The surface this nanobody covers is built from a helix bearing acidic and aromatic side chains, together with neighbouring strands and loops. It belongs to a HicB family antitoxin of a type II toxin-antitoxin system from Oscillatoriales.

The target sequence, possibly a single domain, is: MVQGDRDIMLTYKGYTGNIEVDTDSRMFHGSVLDVKDVIAYHGSSYEELEQDFRGAIDDYLEYCRELGETLDKSLF

The starting nanobody is: QVQLQESGGGLVQPGGSLRLSCAASGDTRRIYSVGWYRQSPGKQRELVATIRHSGGTNHVYSVKGRFTISRENAKNAWYLQMNSLKPEDTGVYYCHAVALGAGESWGQGTQVTVSS

Predicted starting complex, target first:
Amino acid sequence: MVQGDRDIMLTYKGYTGNIEVDTDSRMFHGSVLDVKDVIAYHGSSYEELEQDFRGAIDDYLEYCRELGETLDKSLF
Amino acid sequence: QVQLQESGGGLVQPGGSLRLSCAASGDTRRIYSVGWYRQSPGKQRELVATIRHSGGTNHVYSVKGRFTISRENAKNAWYLQMNSLKPEDTGVYYCHAVALGAGESWGQGTQVTVSS
């Protein structure tokens, strides 16, 4: 589904996230797939959305390290 | 469990300012992101702004440059500074927190009314 797809997925550091568009708020948003925690991201443009997605994952991984928790990614 | 309590809402004239506060209690050590949402009558609840553990923020287009989300250094309180308020900003504002391993929590909301 990646080539020529309209269901574009974000990928970063082995995580995958969806993209949804809210035309009323002019907002892109989504959440990371296949993790038990809620990792949401938003942006007013695709570029902002992708930056927020990457930032959300970096923050999540750092916070997990700080709490001493095992990274909870179902793909591992 | 994390419990959230909003405060600081009220009636304000267009162009005015308000500062909303969100205080968290319970198992707050696991909070890694907080957001403000709002709901106007007859509409769905919508995101306003978010802030992550690292301090990274996001604001929706309609409030950029007018609203600023921030957190207290002790990490148990968050704020939404709302400047240049418009009638369209009227609604109930909810604090939302996501905590590792505990899911998400919502406050009960605080009313903001922008009217002359």

Numbering runs sequentially along each chain, without an antibody scheme. All structures and outcomes here come from computer prediction, not laboratory measurement.

At the start, the binder's CDR1 lays Tyr32 against target Tyr60 and Tyr63, CDR2 pairs Arg52 with target Asp52, and CDR3 rests Leu100 on the helix.

What happens on changing asparagine 58 to arginine in CDR2 and leucine 100 to isoleucine in CDR3? This candidate scores above the starting design, and both changes carry forward. Arg58 keeps the hydrogen bond to the backbone of target His42 and adds a salt bridge to target Asp52. Ile100 still covers target Tyr60, Tyr63, Cys64 and Leu67, but leaves Asp37. Elsewhere, binder Lys64 loses its salt bridge to target Glu48. Either change could account for the gain.

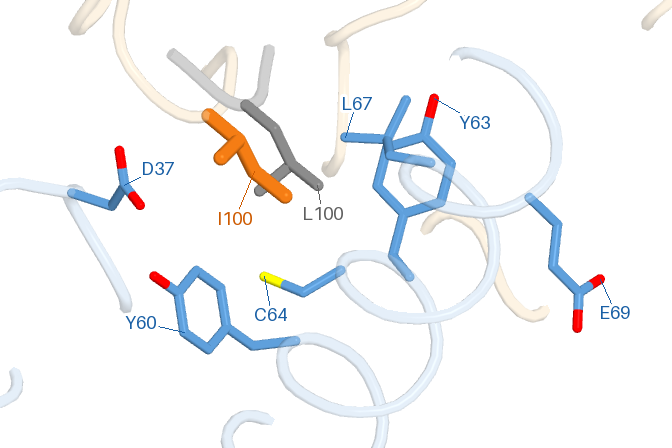
Leucine 100 to isoleucine, with the old side chain gray, the new one orange, and target residues including Tyr60, Tyr63 and Leu67 blue. Each close-up shows one of several predicted models, with close polar atoms joined by dashes; the description keeps to bonds found in a majority of the models.

How about arginine 30 to lysine and isoleucine 31 to serine in CDR1, with alanine 102 to phenylalanine in CDR3? The combination is predicted to be very harmful. The binder can no longer be placed reliably. The original residues only graze the target, around Tyr63, Leu67 and Asp37, so their contacts do not explain the drop.

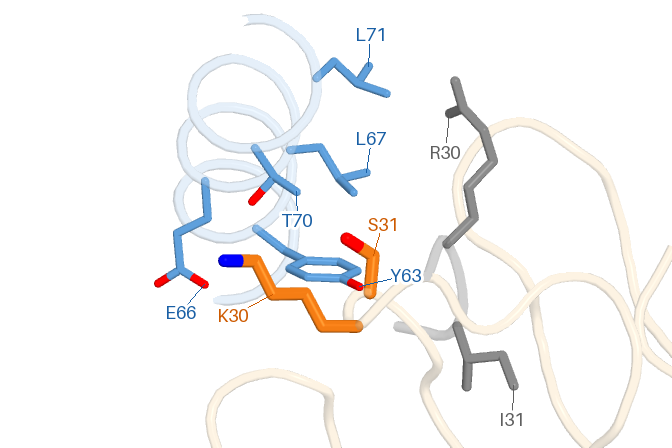
Arginine 30 to lysine and isoleucine 31 to serine, overlaid on the earlier pose near target Tyr63, Glu66 and Leu67.

What does glycine 101 to arginine do in CDR3? It is predicted to be helpful and is kept. The backbone still hydrogen-bonds to target Asp37, while the new side chain forms salt bridges with target Asp37 and Glu69 and a hydrogen bond with target Tyr60. A long, positive side chain seems to suit this acidic spot, even though binder Arg52 loses a hydrogen bond to the backbone of target Ala40.

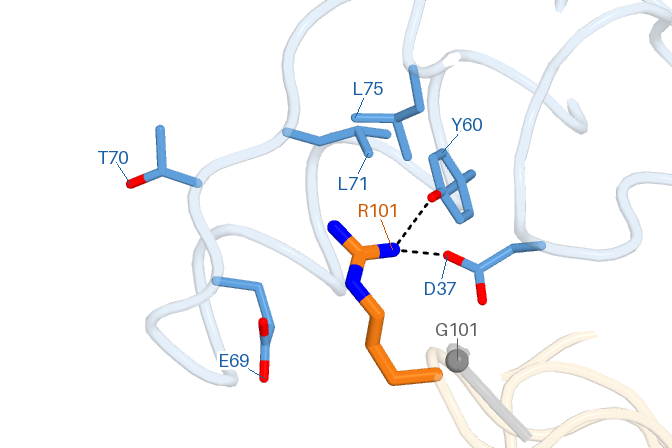
Glycine 101 to arginine beside target Asp37, Tyr60 and Glu69.

And arginine 52 to serine, in CDR2? This candidate scores far below the best design so far. Arginine bridges target Asp52 and Asp59 and lies against Ala56 between them, whereas serine only hydrogen-bonds to that same Asp59. Losing both charge and reach is the likely cause.

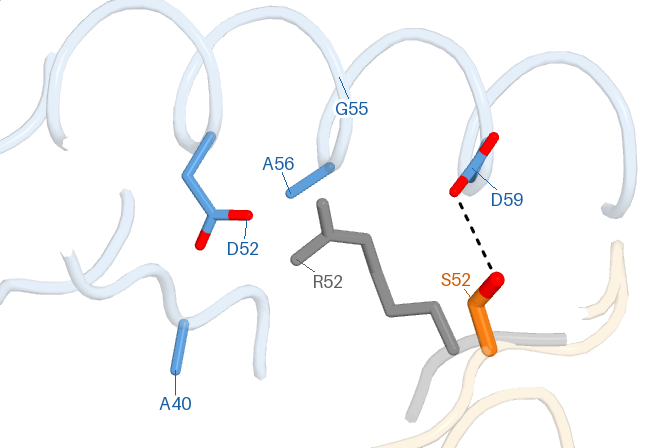
Arginine 52 to serine facing target Asp52, Ala56 and Asp59.

Does alanine 102 to asparagine matter in CDR3? It is predicted to be harmless but brings no gain, so alanine stays. Neither side chain holds a lasting contact with the target.

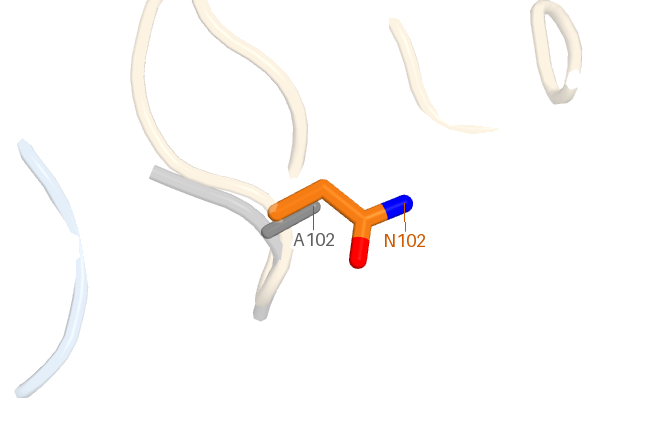
Alanine 102 to asparagine, with no target residue near enough to draw.

What follows from tyrosine 32 to phenylalanine in CDR1? The candidate scores above the best design so far and replaces it. The ring still sits against target Asp59, Tyr60 and Tyr63, while the hydrogen bond to the backbone of target Ala56 disappears. Burying a hydroxyl means stripping away its water, and perhaps that bond does not repay the cost.

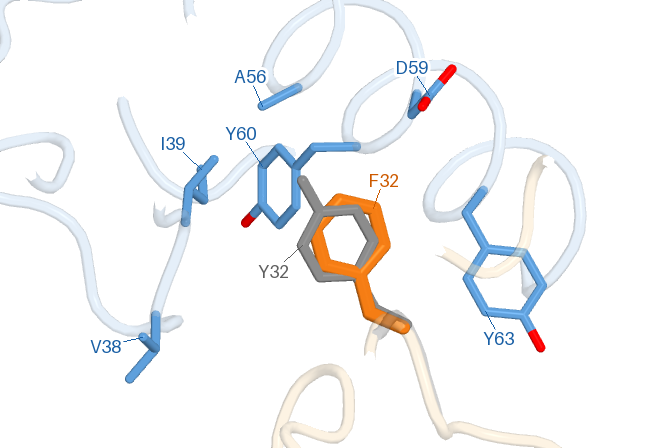
Tyrosine 32 to phenylalanine among target Ala56, Asp59, Tyr60 and Tyr63.

How does the binder fare with arginine 30 to isoleucine, isoleucine 31 to tyrosine and arginine 52 to phenylalanine? It scores far below the best design so far. No dependable arrangement of the complex emerges. Uncharged replacements cannot make the salt bridges from Arg30 to target Glu69 or from Arg52 to target Asp52 and Asp59, a plausible cause, though the three effects cannot be separated.

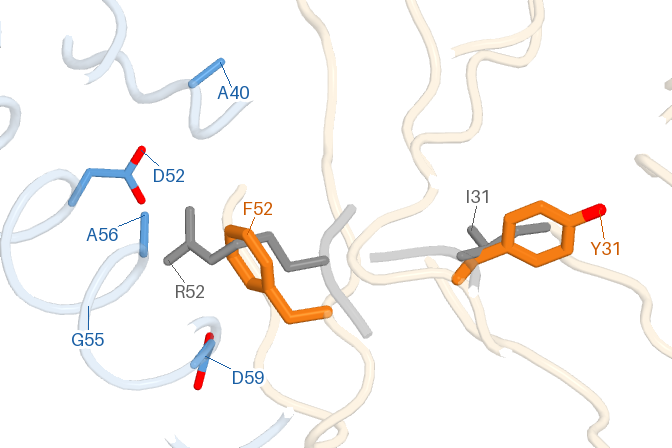
Arginine 52 to phenylalanine and isoleucine 31 to tyrosine, with target Asp52, Ala56 and Asp59.

What if the changes are arginine 30 to phenylalanine, arginine 52 to lysine and arginine 101 to asparagine? Together they are predicted to be strongly harmful. Phe30 leans on target Leu67 instead of pairing with Glu69. Lys52 holds target Asp52 but misses Asp59, and Asn101 retains only the backbone hydrogen bond to target Asp37. The loss of charge pairing across all three loops probably explains the result.

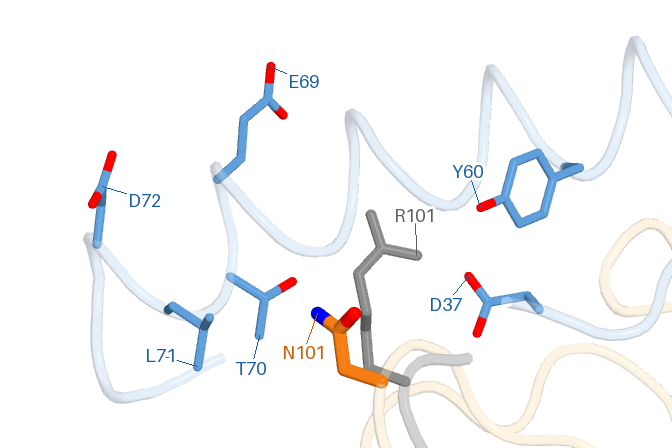
Arginine 101 to asparagine near target Asp37, Tyr60, Glu69 and Thr70.

Where do phenylalanine 32 to leucine, arginine 52 to isoleucine and isoleucine 100 to leucine lead? The candidate lands far below the best design so far. Its position on the target is too uncertain to read contacts from. Isoleucine cannot pair with target Asp52 and Asp59, and the leucines may alter the fit against target Tyr60 and Tyr63, so no single change takes the blame.

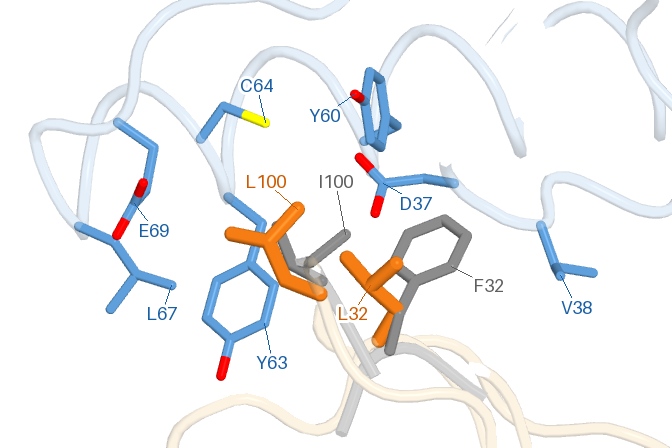
Isoleucine 100 to leucine and phenylalanine 32 to leucine around target Tyr60, Tyr63 and Leu67.

What comes of glycine 56 to lysine and arginine 58 to asparagine in CDR2, plus alanine 102 to leucine? The set is predicted to be helpful, and all three carry forward. Where glycine has no stable contact, Lys56 takes over Arg58's salt bridge to target Asp52. The restored Asn58 hydrogen-bonds to that aspartate and rests on target His42, while position 102 still has no regular partner. This may be a better arrangement around the aspartate, but no change is tested alone.

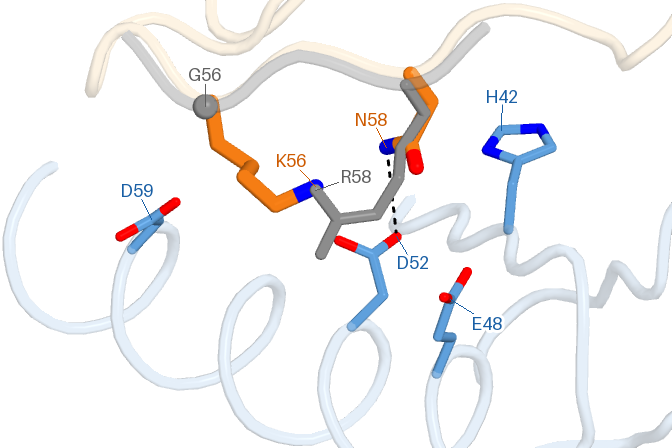
Arginine 58 to asparagine and glycine 56 to lysine near target His42 and Asp52.

How is isoleucine 100 to tryptophan received? It scores far below the best design so far. Tryptophan touches target Tyr60, Tyr63 and Leu67 but loses Cys64. Binder Phe32 trades target Asp59 for Asp37 and Val38, and binder Arg30 loses its salt bridge to target Glu69. The bulky ring appears to disturb the surrounding fit.

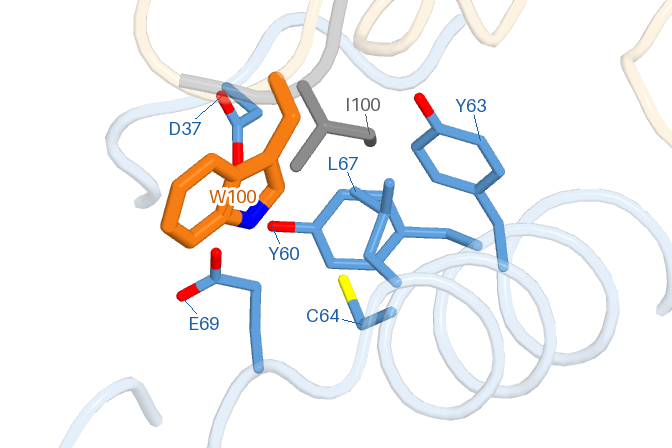
Isoleucine 100 to tryptophan against target Tyr60, Tyr63, Cys64 and Leu67.

What about arginine 52 to asparagine and histidine 53 to phenylalanine in CDR2, with valine 98 to phenylalanine in CDR3? The prediction is that they are very harmful. Phe53 spreads from target Tyr63 onto Asp59 and Glu62, and Phe98 meets target Val38 as valine does. Asn52, however, replaces the arginine's salt bridges with just a hydrogen bond to target Asp59. That echoes the serine candidate, although the phenylalanines may also contribute.

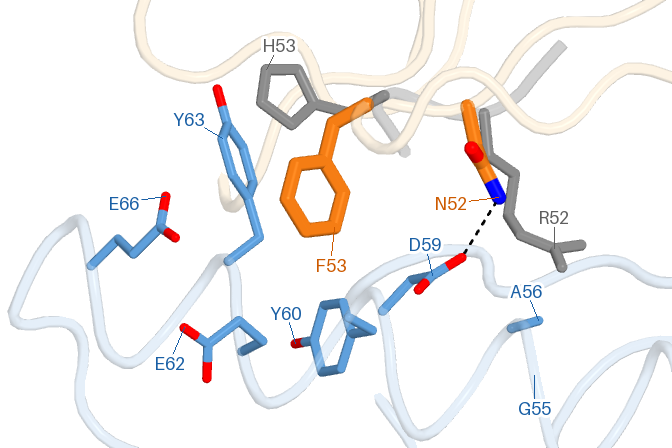
Arginine 52 to asparagine and histidine 53 to phenylalanine by target Asp59, Glu62 and Tyr63.

Does histidine 53 to methionine make a difference? It scores about level with the best design so far and is not adopted. Both side chains lie on target Tyr63, suggesting that this contact does not need a ring.

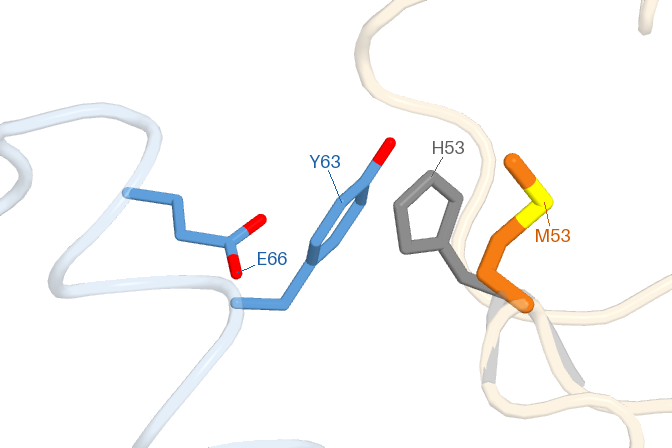
Histidine 53 to methionine beside target Tyr63 and Glu66.

What is the effect of threonine 28 to valine in CDR1? The change is predicted to be harmless, and threonine remains. Neither residue engages the target consistently, which probably explains why exchanging a hydroxyl for a methyl matters so little.

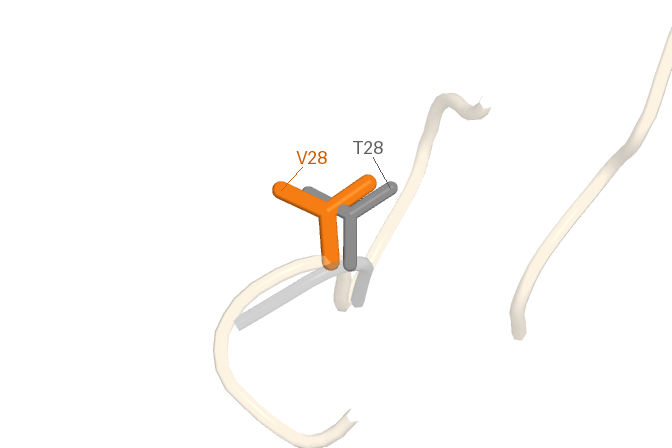
Threonine 28 to valine, with no target residue close enough to show.

How does serine 54 to threonine compare in CDR2? The two score about the same, so serine stays. Each touches target Asp59 and hydrogen-bonds to it. Nearby contacts shift, but the shared hydroxyl seems to do the same job.

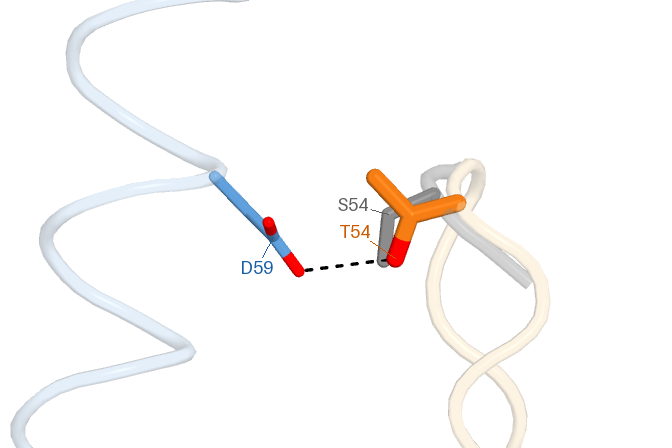
Serine 54 to threonine next to target Asp59.

And what of histidine 53 to tyrosine? It is predicted to be neutral, leaving histidine in place. Tyrosine keeps target Tyr63 and reaches Asp59, while binder Ser54 stops pressing on that aspartate, so the gains and losses may cancel.

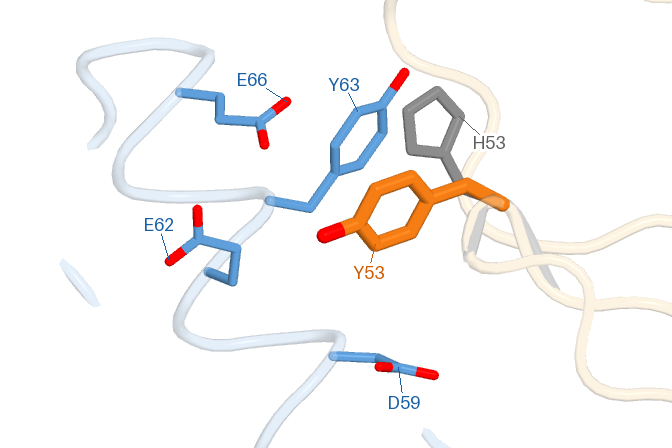
Histidine 53 to tyrosine near target Asp59, Glu62, Tyr63 and Glu66.

The best design overall carries tyrosine 32 to phenylalanine, glycine 56 to lysine, leucine 100 to isoleucine, glycine 101 to arginine and alanine 102 to leucine. It scores far above the start, with a confidently predicted interface.

Its sequence is: QVQLQESGGGLVQPGGSLRLSCAASGDTRRIFSVGWYRQSPGKQRELVATIRHSGKTNHVYSVKGRFTISRENAKNAWYLQMNSLKPEDTGVYYCHAVAIRLGESWGQGTQVTVSS

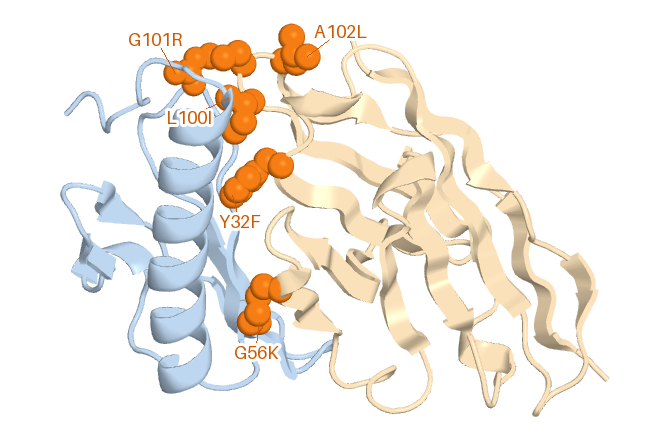
The whole final complex, with the target pale blue, the binder pale orange, and side chains that differ from the start as orange spheres.

Against this target, the predictions favor positive charges around a nonpolar centre. Binder Arg52 spans target Asp52 and Asp59, and Arg101 spans target Asp37 and Glu69. Lys56 and Asn58 also engage target Asp52, though their support comes from a combined change. In the centre, phenylalanine at binder position 32 and a medium-sized aliphatic residue such as isoleucine at 100 suit target Tyr60 and Tyr63. Binder positions 28, 53, 54 and 102 tolerate the single changes tried. The predictions argue against tryptophan at 100 and, most consistently, against replacing Arg52, since every candidate without it scores far lower.